An isoleucine on a strand of the target, a STAS domain-containing protein from Sporomusaceae, touches all three binding loops (CDRs) of the starting nanobody. Beside it lie helices offering both nonpolar and polar side chains, and around it are scattered acidic residues. Every structure and binding outcome described here comes from computation, and none from measurement.

The target sequence is: MSILVKSDFEQVHINIGGDVCQEHIEFLKNKMLDHLQYGYRRIVLNLNAVGSCHAHALAMLSYVQYRMLTCDGELIIEDEQGIMEELVQA

The starting nanobody is: QVQLVESVGGLVQPGDSLRLSCAASGPHFATYSMAWFRQVPGKEREFVSHIIFVVNTQYADSVEGRFTISRDSAKRTVYLQMNTLAPEDTAAYYCAAARRLFSLRNRLDLVDSWGQGTLVTVSS

Co-folded model of the target and the binder:
Amino acid sequence: MSILVKSDFEQVHINIGGDVCQEHIEFLKNKMLDHLQYGYRRIVLNLNAVGSCHAHALAMLSYVQYRMLTCDGELIIEDEQGIMEELVQA
Amino acid sequence: QVQLVESVGGLVQPGDSLRLSCAASGPHFATYSMAWFRQVPGKEREFVSHIIFVVNTQYADSVEGRFTISRDSAKRTVYLQMNTLAPEDTAAYYCAAARRLFSLRNRLDLVDSWGQGTLVTVSS
Repeated sequence: MSILVKSDFEQVHINIGGDVCQEHIEFLKNKMLDHLQYGYRRIVLNLNAVGSCHAHALAMLSYVQYRMLTCDGELIIEDEQGIMEELVQA
Repeated sequence: QVQLVESVGGLVQPGDSLRLSCAASGPHFATYSMAWFRQVPGKEREFVSHIIFVVNTQYADSVEGRFTISRDSAKRTVYLQMNTLAPEDTAAYYCAAARRLFSLRNRLDLVDSWGQGTLVTVSS
């Protein structure tokens, strides 16, 4: 798994590449929550370069989205290949 | 671009239940926020309920406890189960979708796609 983070005023872009395995889930969760705690209110998660993604990512992203909701934040998931669609249909 | 098609509504009696469905076609359904709004003629379109991402739900105060939003990702469908219907629930009901995963309660301007609307009439 590769990760590239770019930020500007109150927005962070997180670009993920490769395979998101079960052992990566806690790290990704904490990375996003740390940016929220720092004060960012918009997170753009780009999954366009992800080859495969562990099913626990659905629960993790739902939790992060819940946490962002409590801070009036927004999550945008960019997923042109439909990785999330594959997970919900599996 | 997600396209949304609501089920046929209906004419019901006070106290009845009705279930609306909204079929979504197009890419990226799993990463959309899905919602129901309603509109009485002469009034602004108002928030009813949404399901953000997979499981996070919110409801307007006027429907909480009576209405339930759910989704079936395999069928690419969102449902609104409406119980204990009252004449005040008479409206055109609209399915809505947005790419941004946040509350649509006060943000109609961020809806990306609307369904055509379906009429629900609760007799007085």

Residues are numbered sequentially along each chain, without an antibody numbering scheme, and the central isoleucine is the target's Ile77. Every swap is in the binder, and each mutant is compared with its parent, the best design up to that point.

The first mutant, p.Ile52Val/p.Asn56Trp, alters CDR2. Ile52 rests against the target's Gln65 and Leu69, while Asn56 hydrogen-bonds to its Ser62 backbone and Gln65 and lies against Tyr66. With these swaps, the binder is expected to bind less tightly, and the starting design remains the parent. No reliable pose emerges. Tryptophan probably cannot reproduce the small amide's hydrogen bonds, although the shorter valine may also contribute.

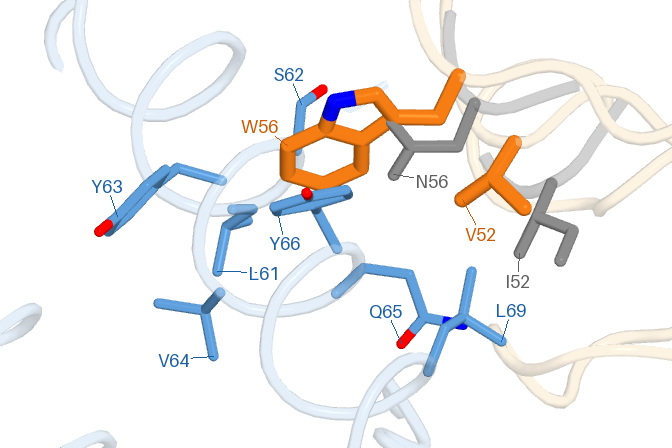
The swaps p.Ile52Val/p.Asn56Trp near the target's Ser62, Gln65, Tyr66 and Leu69, with old side chains gray, new ones orange and target residues blue. These views use one predicted model apiece and draw its polar contacts as dashes; the text goes by what most predictions agree on, which may be fewer bonds.

In p.Ile52Leu/p.Val54Tyr/p.Leu101Arg, Ile52 changes again, along with Val54, which grazes the target's Leu58 and Ser62. Leu101, in CDR3, contacts the target's Gln65, Leu75 and Ile77 and shares a backbone hydrogen bond with Leu75. This variant is predicted to lose affinity, and its placement is uncertain. A charge among nonpolar side chains is a plausible cost, but the three swaps cannot be separated.

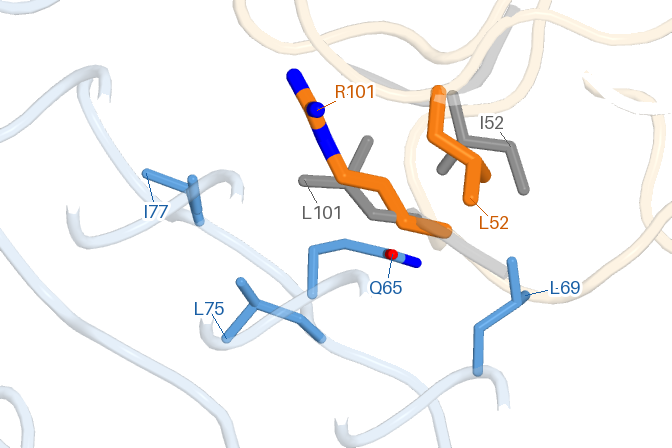
The swaps p.Ile52Leu/p.Leu101Arg, laid onto the parent's pose, with the target's Gln65, Leu69, Leu75 and Ile77.

The mutant p.Val55Ile/p.Phe102Ile/p.Ser103Tyr replaces Val55 of CDR2, which has no lasting contact, and two CDR3 residues: Phe102, against the target's Glu74, and Ser103, skimming its Leu69. Carrying these swaps, the binder is modelled to bind worse than the parent. It finds no settled pose, and the modest original contacts do not explain why.

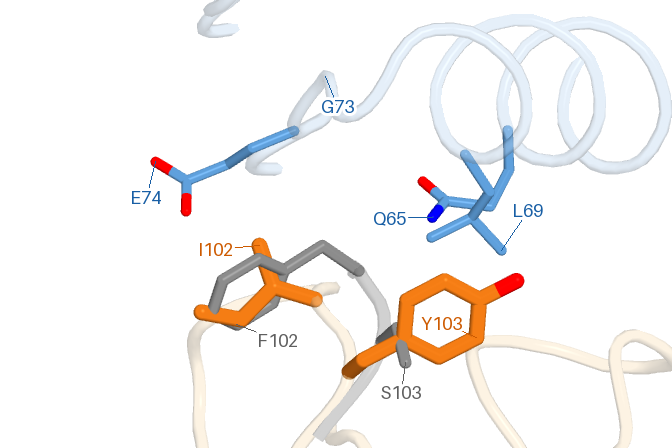
The swaps p.Phe102Ile/p.Ser103Tyr near the target's Leu69, Gly73 and Glu74.

In CDR1, p.Ala30Val enlarges a residue that touches the target's helical Met84, Glu85 and Val88 and hydrogen-bonds to Glu85 through its own backbone. The predicted effect on binding is favorable, and this mutant becomes the parent. Valine keeps all the same partners, so its added methyl groups probably fill the largely nonpolar patch more snugly.

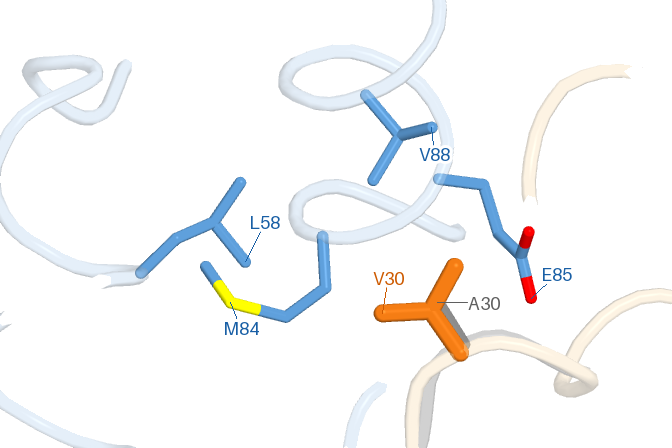
The swap p.Ala30Val with the target's Met84, Glu85 and Val88.

The swap p.Leu101Phe puts a ring in place of the leucine that meets the target's Gln65, Leu75 and Ile77. The binder is now expected to bind far less tightly, with no dependable pose. Both residues are hydrophobic, which suggests a problem of fit within this parent's loops.

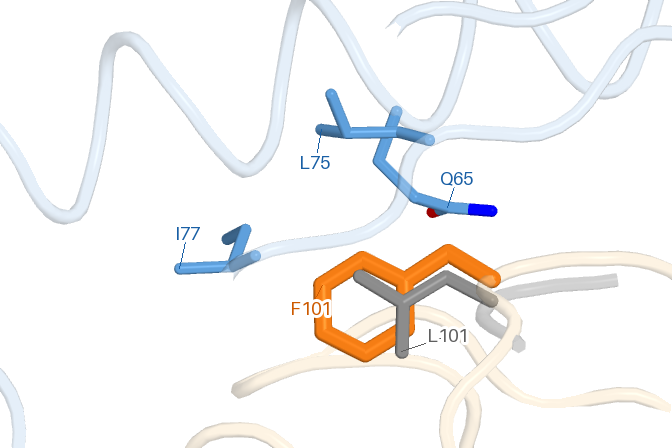
The swap p.Leu101Phe with the target's Gln65, Leu75 and Ile77.

The mutant p.Val30Tyr/p.Leu101Trp/p.Ser103Trp places aromatics where Val30 meets the target's Met84 and Val88, Leu101 meets its Ile77, and Ser103 brushes its Leu69. The variant suffers a large predicted loss of affinity and cannot be placed with confidence. So much added bulk may crowd the interface, though no single swap can be blamed.

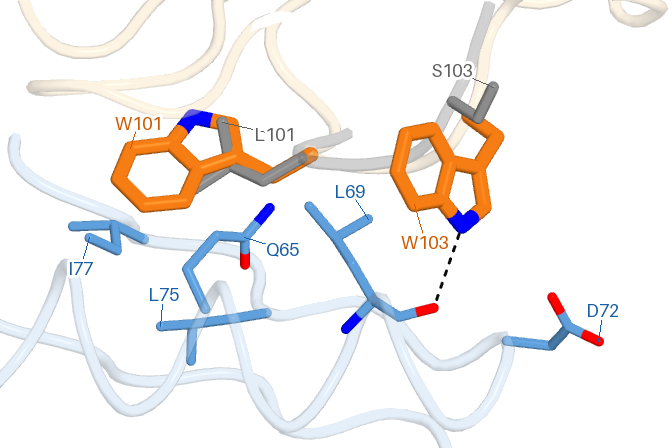
The swaps p.Leu101Trp/p.Ser103Trp near the target's Gln65, Leu69, Leu75 and Ile77.

In p.Val30Asn/p.Arg100Asp/p.Leu101Tyr, the same hydrophobic contacts at 30 and 101 change together with Arg100 of CDR3. That arginine forms a salt bridge with the target's Glu74 and leans on Ile76, close to the like charge of Arg42. The binder is computed to bind far worse than the parent, and its pose is unresolved. Aspartate could repel Glu74, while the other swaps bring polar groups to nonpolar surfaces.

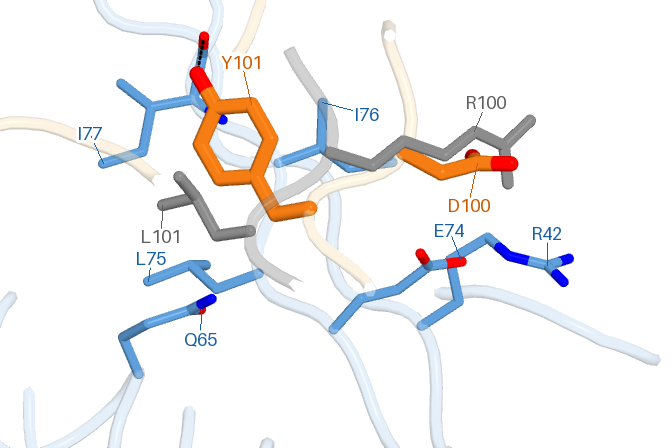
The swaps p.Arg100Asp/p.Leu101Tyr with the target's Arg42, Glu74, Leu75, Ile76 and Ile77.

The swap p.Phe53Tyr adds a hydroxyl to the CDR2 ring that sits against the target's Leu61, Ser62 and Ile77. The prediction is strongly unfavorable, and no trustworthy pose remains. The hydroxyl probably lacks either room or a hydrogen-bond partner in this mostly hydrophobic spot.

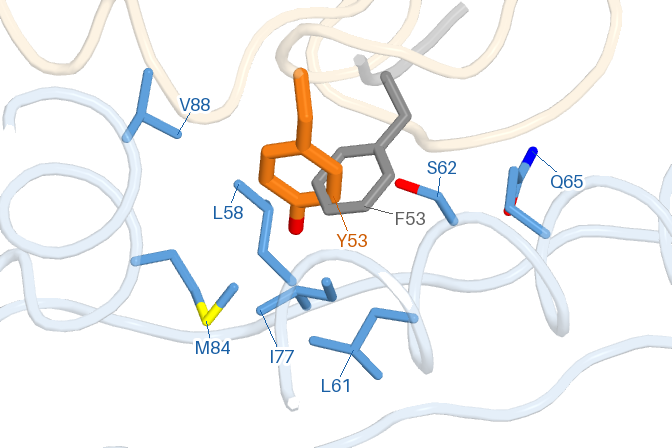
The swap p.Phe53Tyr among the target's Leu61, Ser62, Ile77 and Met84.

The swap p.Leu101Val shortens the side chain that reaches the target's Gln65, Leu75 and Ile77. With valine, the binder is expected to bind much less tightly and has no clear placement. Valine may fall short of these partners, or its branching next to the backbone may disturb the hydrogen bond with Leu75.

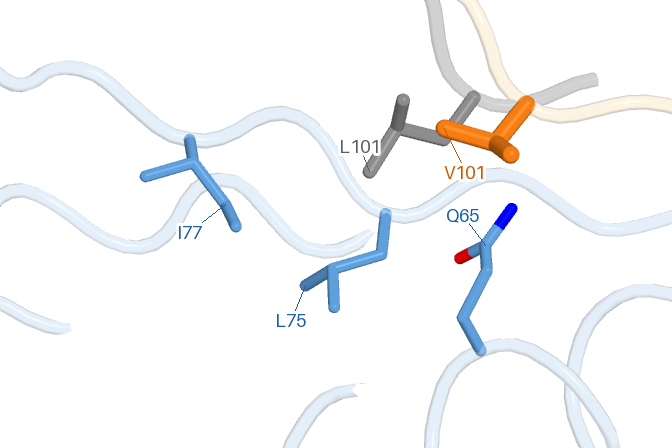
The swap p.Leu101Val with the target's Gln65, Leu75 and Ile77.

In p.Phe102Arg, the outgoing ring lies along the target's Asp72, Gly73 and Glu74. This variant gains predicted affinity and takes over as parent. Arg102 still rests against Glu74 and forms salt bridges with both acids. A long, positive side chain apparently suits this acidic edge better than an uncharged ring.

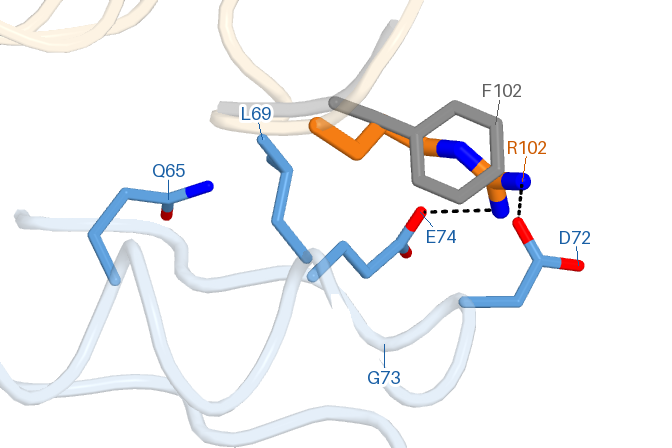
The swap p.Phe102Arg beside the target's Asp72, Gly73 and Glu74.

The mutant p.Leu101Phe/p.Ser103Asp changes the leucine on the target's Leu75 and Ile77 and the serine that grazes its Leu69. Carrying both swaps, the binder is predicted to bind far worse than the parent, without a reliable pose. The result resembles that of p.Leu101Phe alone, so it says little about the aspartate.

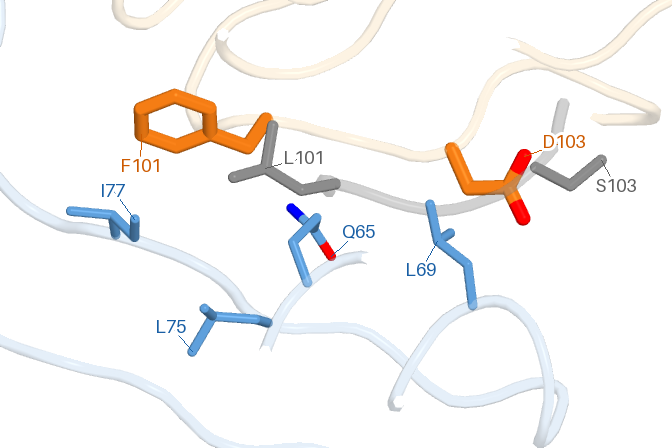
The swaps p.Leu101Phe/p.Ser103Asp near the target's Gln65, Leu69, Leu75 and Ile77.

The swap p.Val55Thr exchanges a methyl for a hydroxyl on a residue that now just brushes the target's Ser62. Its computed effect on binding is about neutral, and the parent stays. Thr55 makes no persistent contact, and the binder's Val30 loses touch with the target's Met84. This peripheral position seems to accept either of these similarly sized residues.

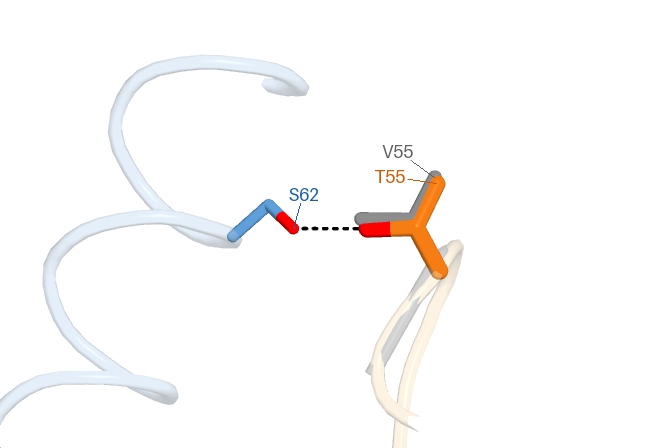
The swap p.Val55Thr near the target's Ser62.

The mutant p.His28Gly/p.Thr31Trp/p.Gln58Trp alters CDR1 and CDR2. His28 hydrogen-bonds to the target's backbone at Asp79 and Glu80 and touches Gly82 and Glu85, Thr31 contacts its Ile77 and Met84, and Gln58 skims its Leu69. The binder is expected to bind far less tightly, and its position is undetermined. Glycine gives up the histidine's hydrogen bonds and tryptophan may be too large at 31, but their shares are unknown.

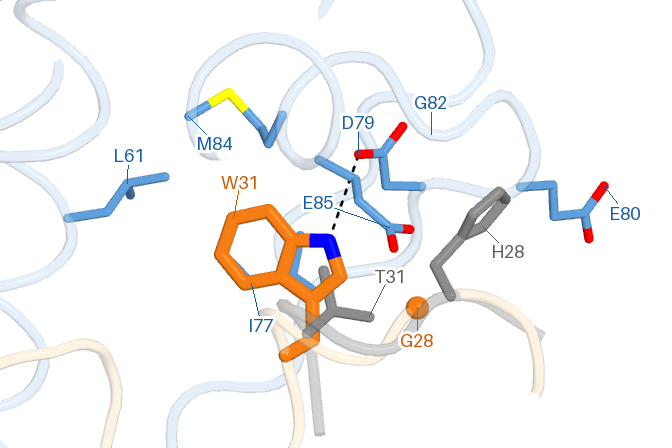
The swaps p.His28Gly/p.Thr31Trp with the target's Ile77, Asp79, Glu80 and Met84.

In p.Val54Glu/p.Val55Thr/p.Leu101Phe, both valines lie at the fringe near the target's Ser62, with Val54 also grazing Leu58, and Leu101 sits on its Leu75 and Ile77. The variant gains affinity in the prediction, and all three swaps pass into the new parent. Phe101 keeps the leucine's contacts, including the backbone bond, and also reaches Gln65. Glu54 has no stable partner, and Thr55 only brushes Ser62. Elsewhere, the binder's Arg99 gains a salt bridge with the target's Glu78, while Thr31 leaves Met84.

Phenylalanine at 101 has fared badly twice, and threonine at 55 is neutral alone, so the gain appears to depend on Glu54 or on the combination. A small shift of the loops might accommodate the ring, but the contacts do not establish this.

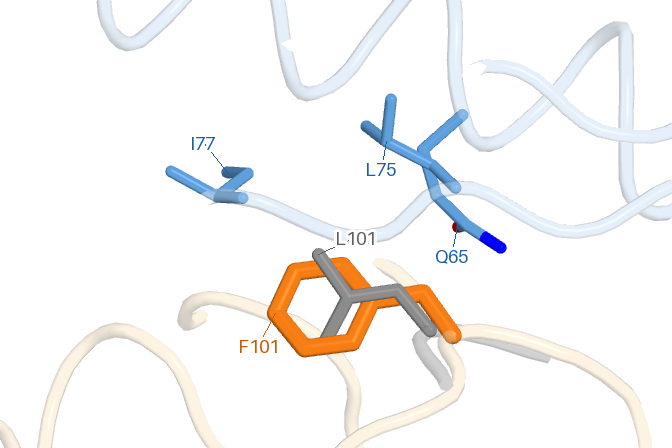
The swap p.Leu101Phe with the target's Gln65, Leu75 and Ile77.

The swap p.Arg102Tyr replaces the arginine that pairs with the target's Asp72 and Glu74. Carrying it, the binder is modelled to bind far worse than the parent and loses any well-defined pose. Tyrosine cannot form salt bridges, which supports the inference that positive charge is what makes arginine useful here.

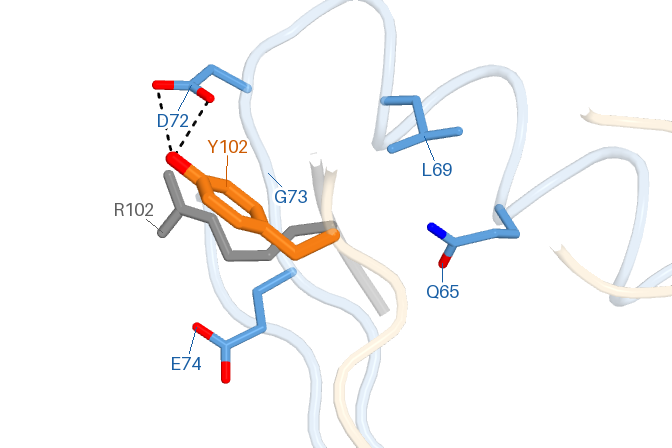
The swap p.Arg102Tyr beside the target's Asp72, Gly73 and Glu74.

The mutant p.Ala98Ser/p.Ser103Asp changes two CDR3 residues: Ala98, with no steady partner on the target, and Ser103, in slight contact with its Leu69. The predicted effect is favorable, and the pair enters the parent. Ser98 remains without a steady contact, Asp103 sits near the like charge of the target's Asp72, and the binder's Arg102 loses its salt bridge with Glu74. These contacts do not explain the gain, and neither swap can be credited alone.

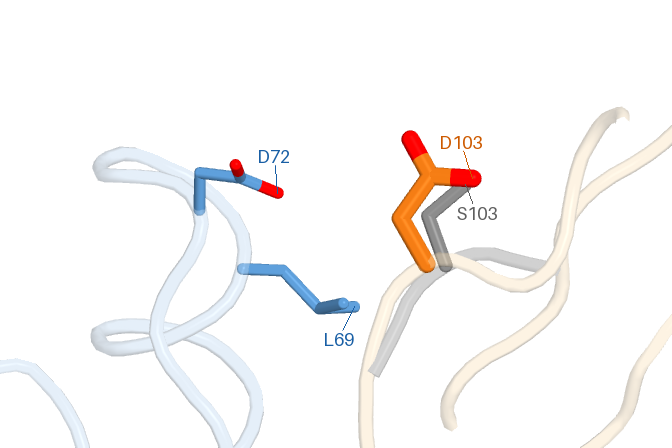
The swap p.Ser103Asp near the target's Leu69 and Asp72.

The swap p.Arg100His replaces the arginine that bridges to the target's Glu74 and touches Ile76, near Arg42. With histidine, the binder is expected to bind about as tightly, and the parent is retained. His100 lies against Glu74 and hydrogen-bonds to it, while the binder's Ile52 regains contact with the target's Leu69. Relief from repulsion by Arg42 may offset the lost salt bridge and Ile76 contact.

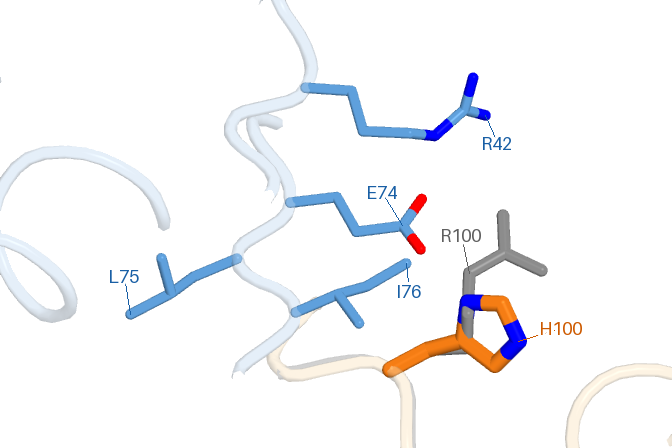
The swap p.Arg100His with the target's Arg42, Glu74 and Ile76.

The mutant p.Arg99Tyr/p.Arg100Lys/p.Arg102Gly exchanges three CDR3 arginines. Arg99 binds the target's Glu78 and the Ile77 backbone, Arg100 pairs with its Glu74, and Arg102 pairs with its Asp72. The variant shows a large predicted loss of affinity, with no credible pose, and is not carried forward. Lysine keeps its charge, but tyrosine and glycine probably forfeit important pairings with the target's acids.

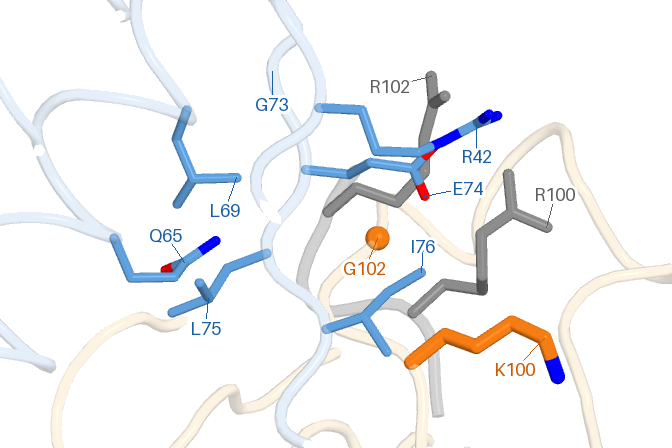
The swaps p.Arg100Lys/p.Arg102Gly, laid onto the parent's pose, with the target's Arg42, Gly73, Glu74 and Ile76.

The best design overall carries p.Ala30Val/p.Val54Glu/p.Val55Thr/p.Ala98Ser/p.Leu101Phe/p.Phe102Arg/p.Ser103Asp. It is predicted to bind far better than the starting nanobody, through a confidently modelled interface in which Thr55 now hydrogen-bonds to the target's Ser62.

Its sequence is: QVQLVESVGGLVQPGDSLRLSCAASGPHFVTYSMAWFRQVPGKEREFVSHIIFETNTQYADSVEGRFTISRDSAKRTVYLQMNTLAPEDTAAYYCAASRRFRDLRNRLDLVDSWGQGTLVTVSS

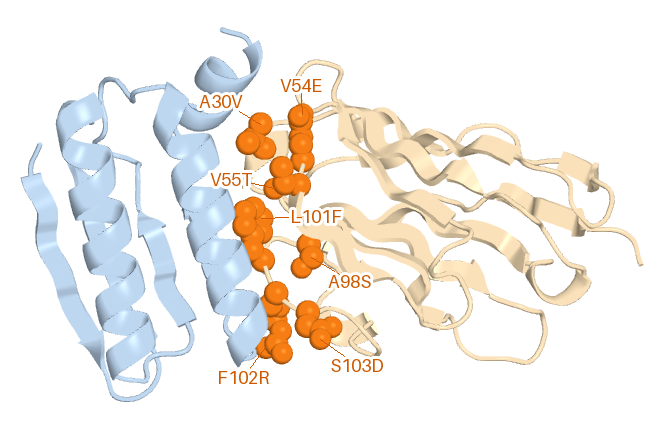
The final complex, with the target pale blue, the binder pale orange and side chains that differ from the start as orange spheres.

The predictions favor a binder with closely fitted hydrophobic side chains at the center of this site. Phenylalanine at binder position 53 covers the target's Leu61 and Ile77, and valine at 30 suits its Met84 and Val88. Position 101 hydrogen-bonds to the target's Leu75 backbone and takes leucine, or phenylalanine when accompanied by Glu54 and Thr55.

Around this center, the predictions favor partners for the target's acids: arginine at 102 for Asp72, arginine at 99 for Glu78, and arginine or histidine at 100 for Glu74. The binder's His28, Thr31 and Asn56 persist in every parent, as do the framework contacts of Ser73 with the target's Val88 and Arg76 with its Glu85, though none is tested alone. Ser98 and Asp103 are favored as a pair, for reasons the contacts leave open.

The computed outcomes argue against tyrosine at 53 or 102, valine at 101, and several bulky aromatics introduced together. They also caution against judging a swap apart from its surroundings, since the same phenylalanine at 101 appears in some of the poorest mutants and in the best.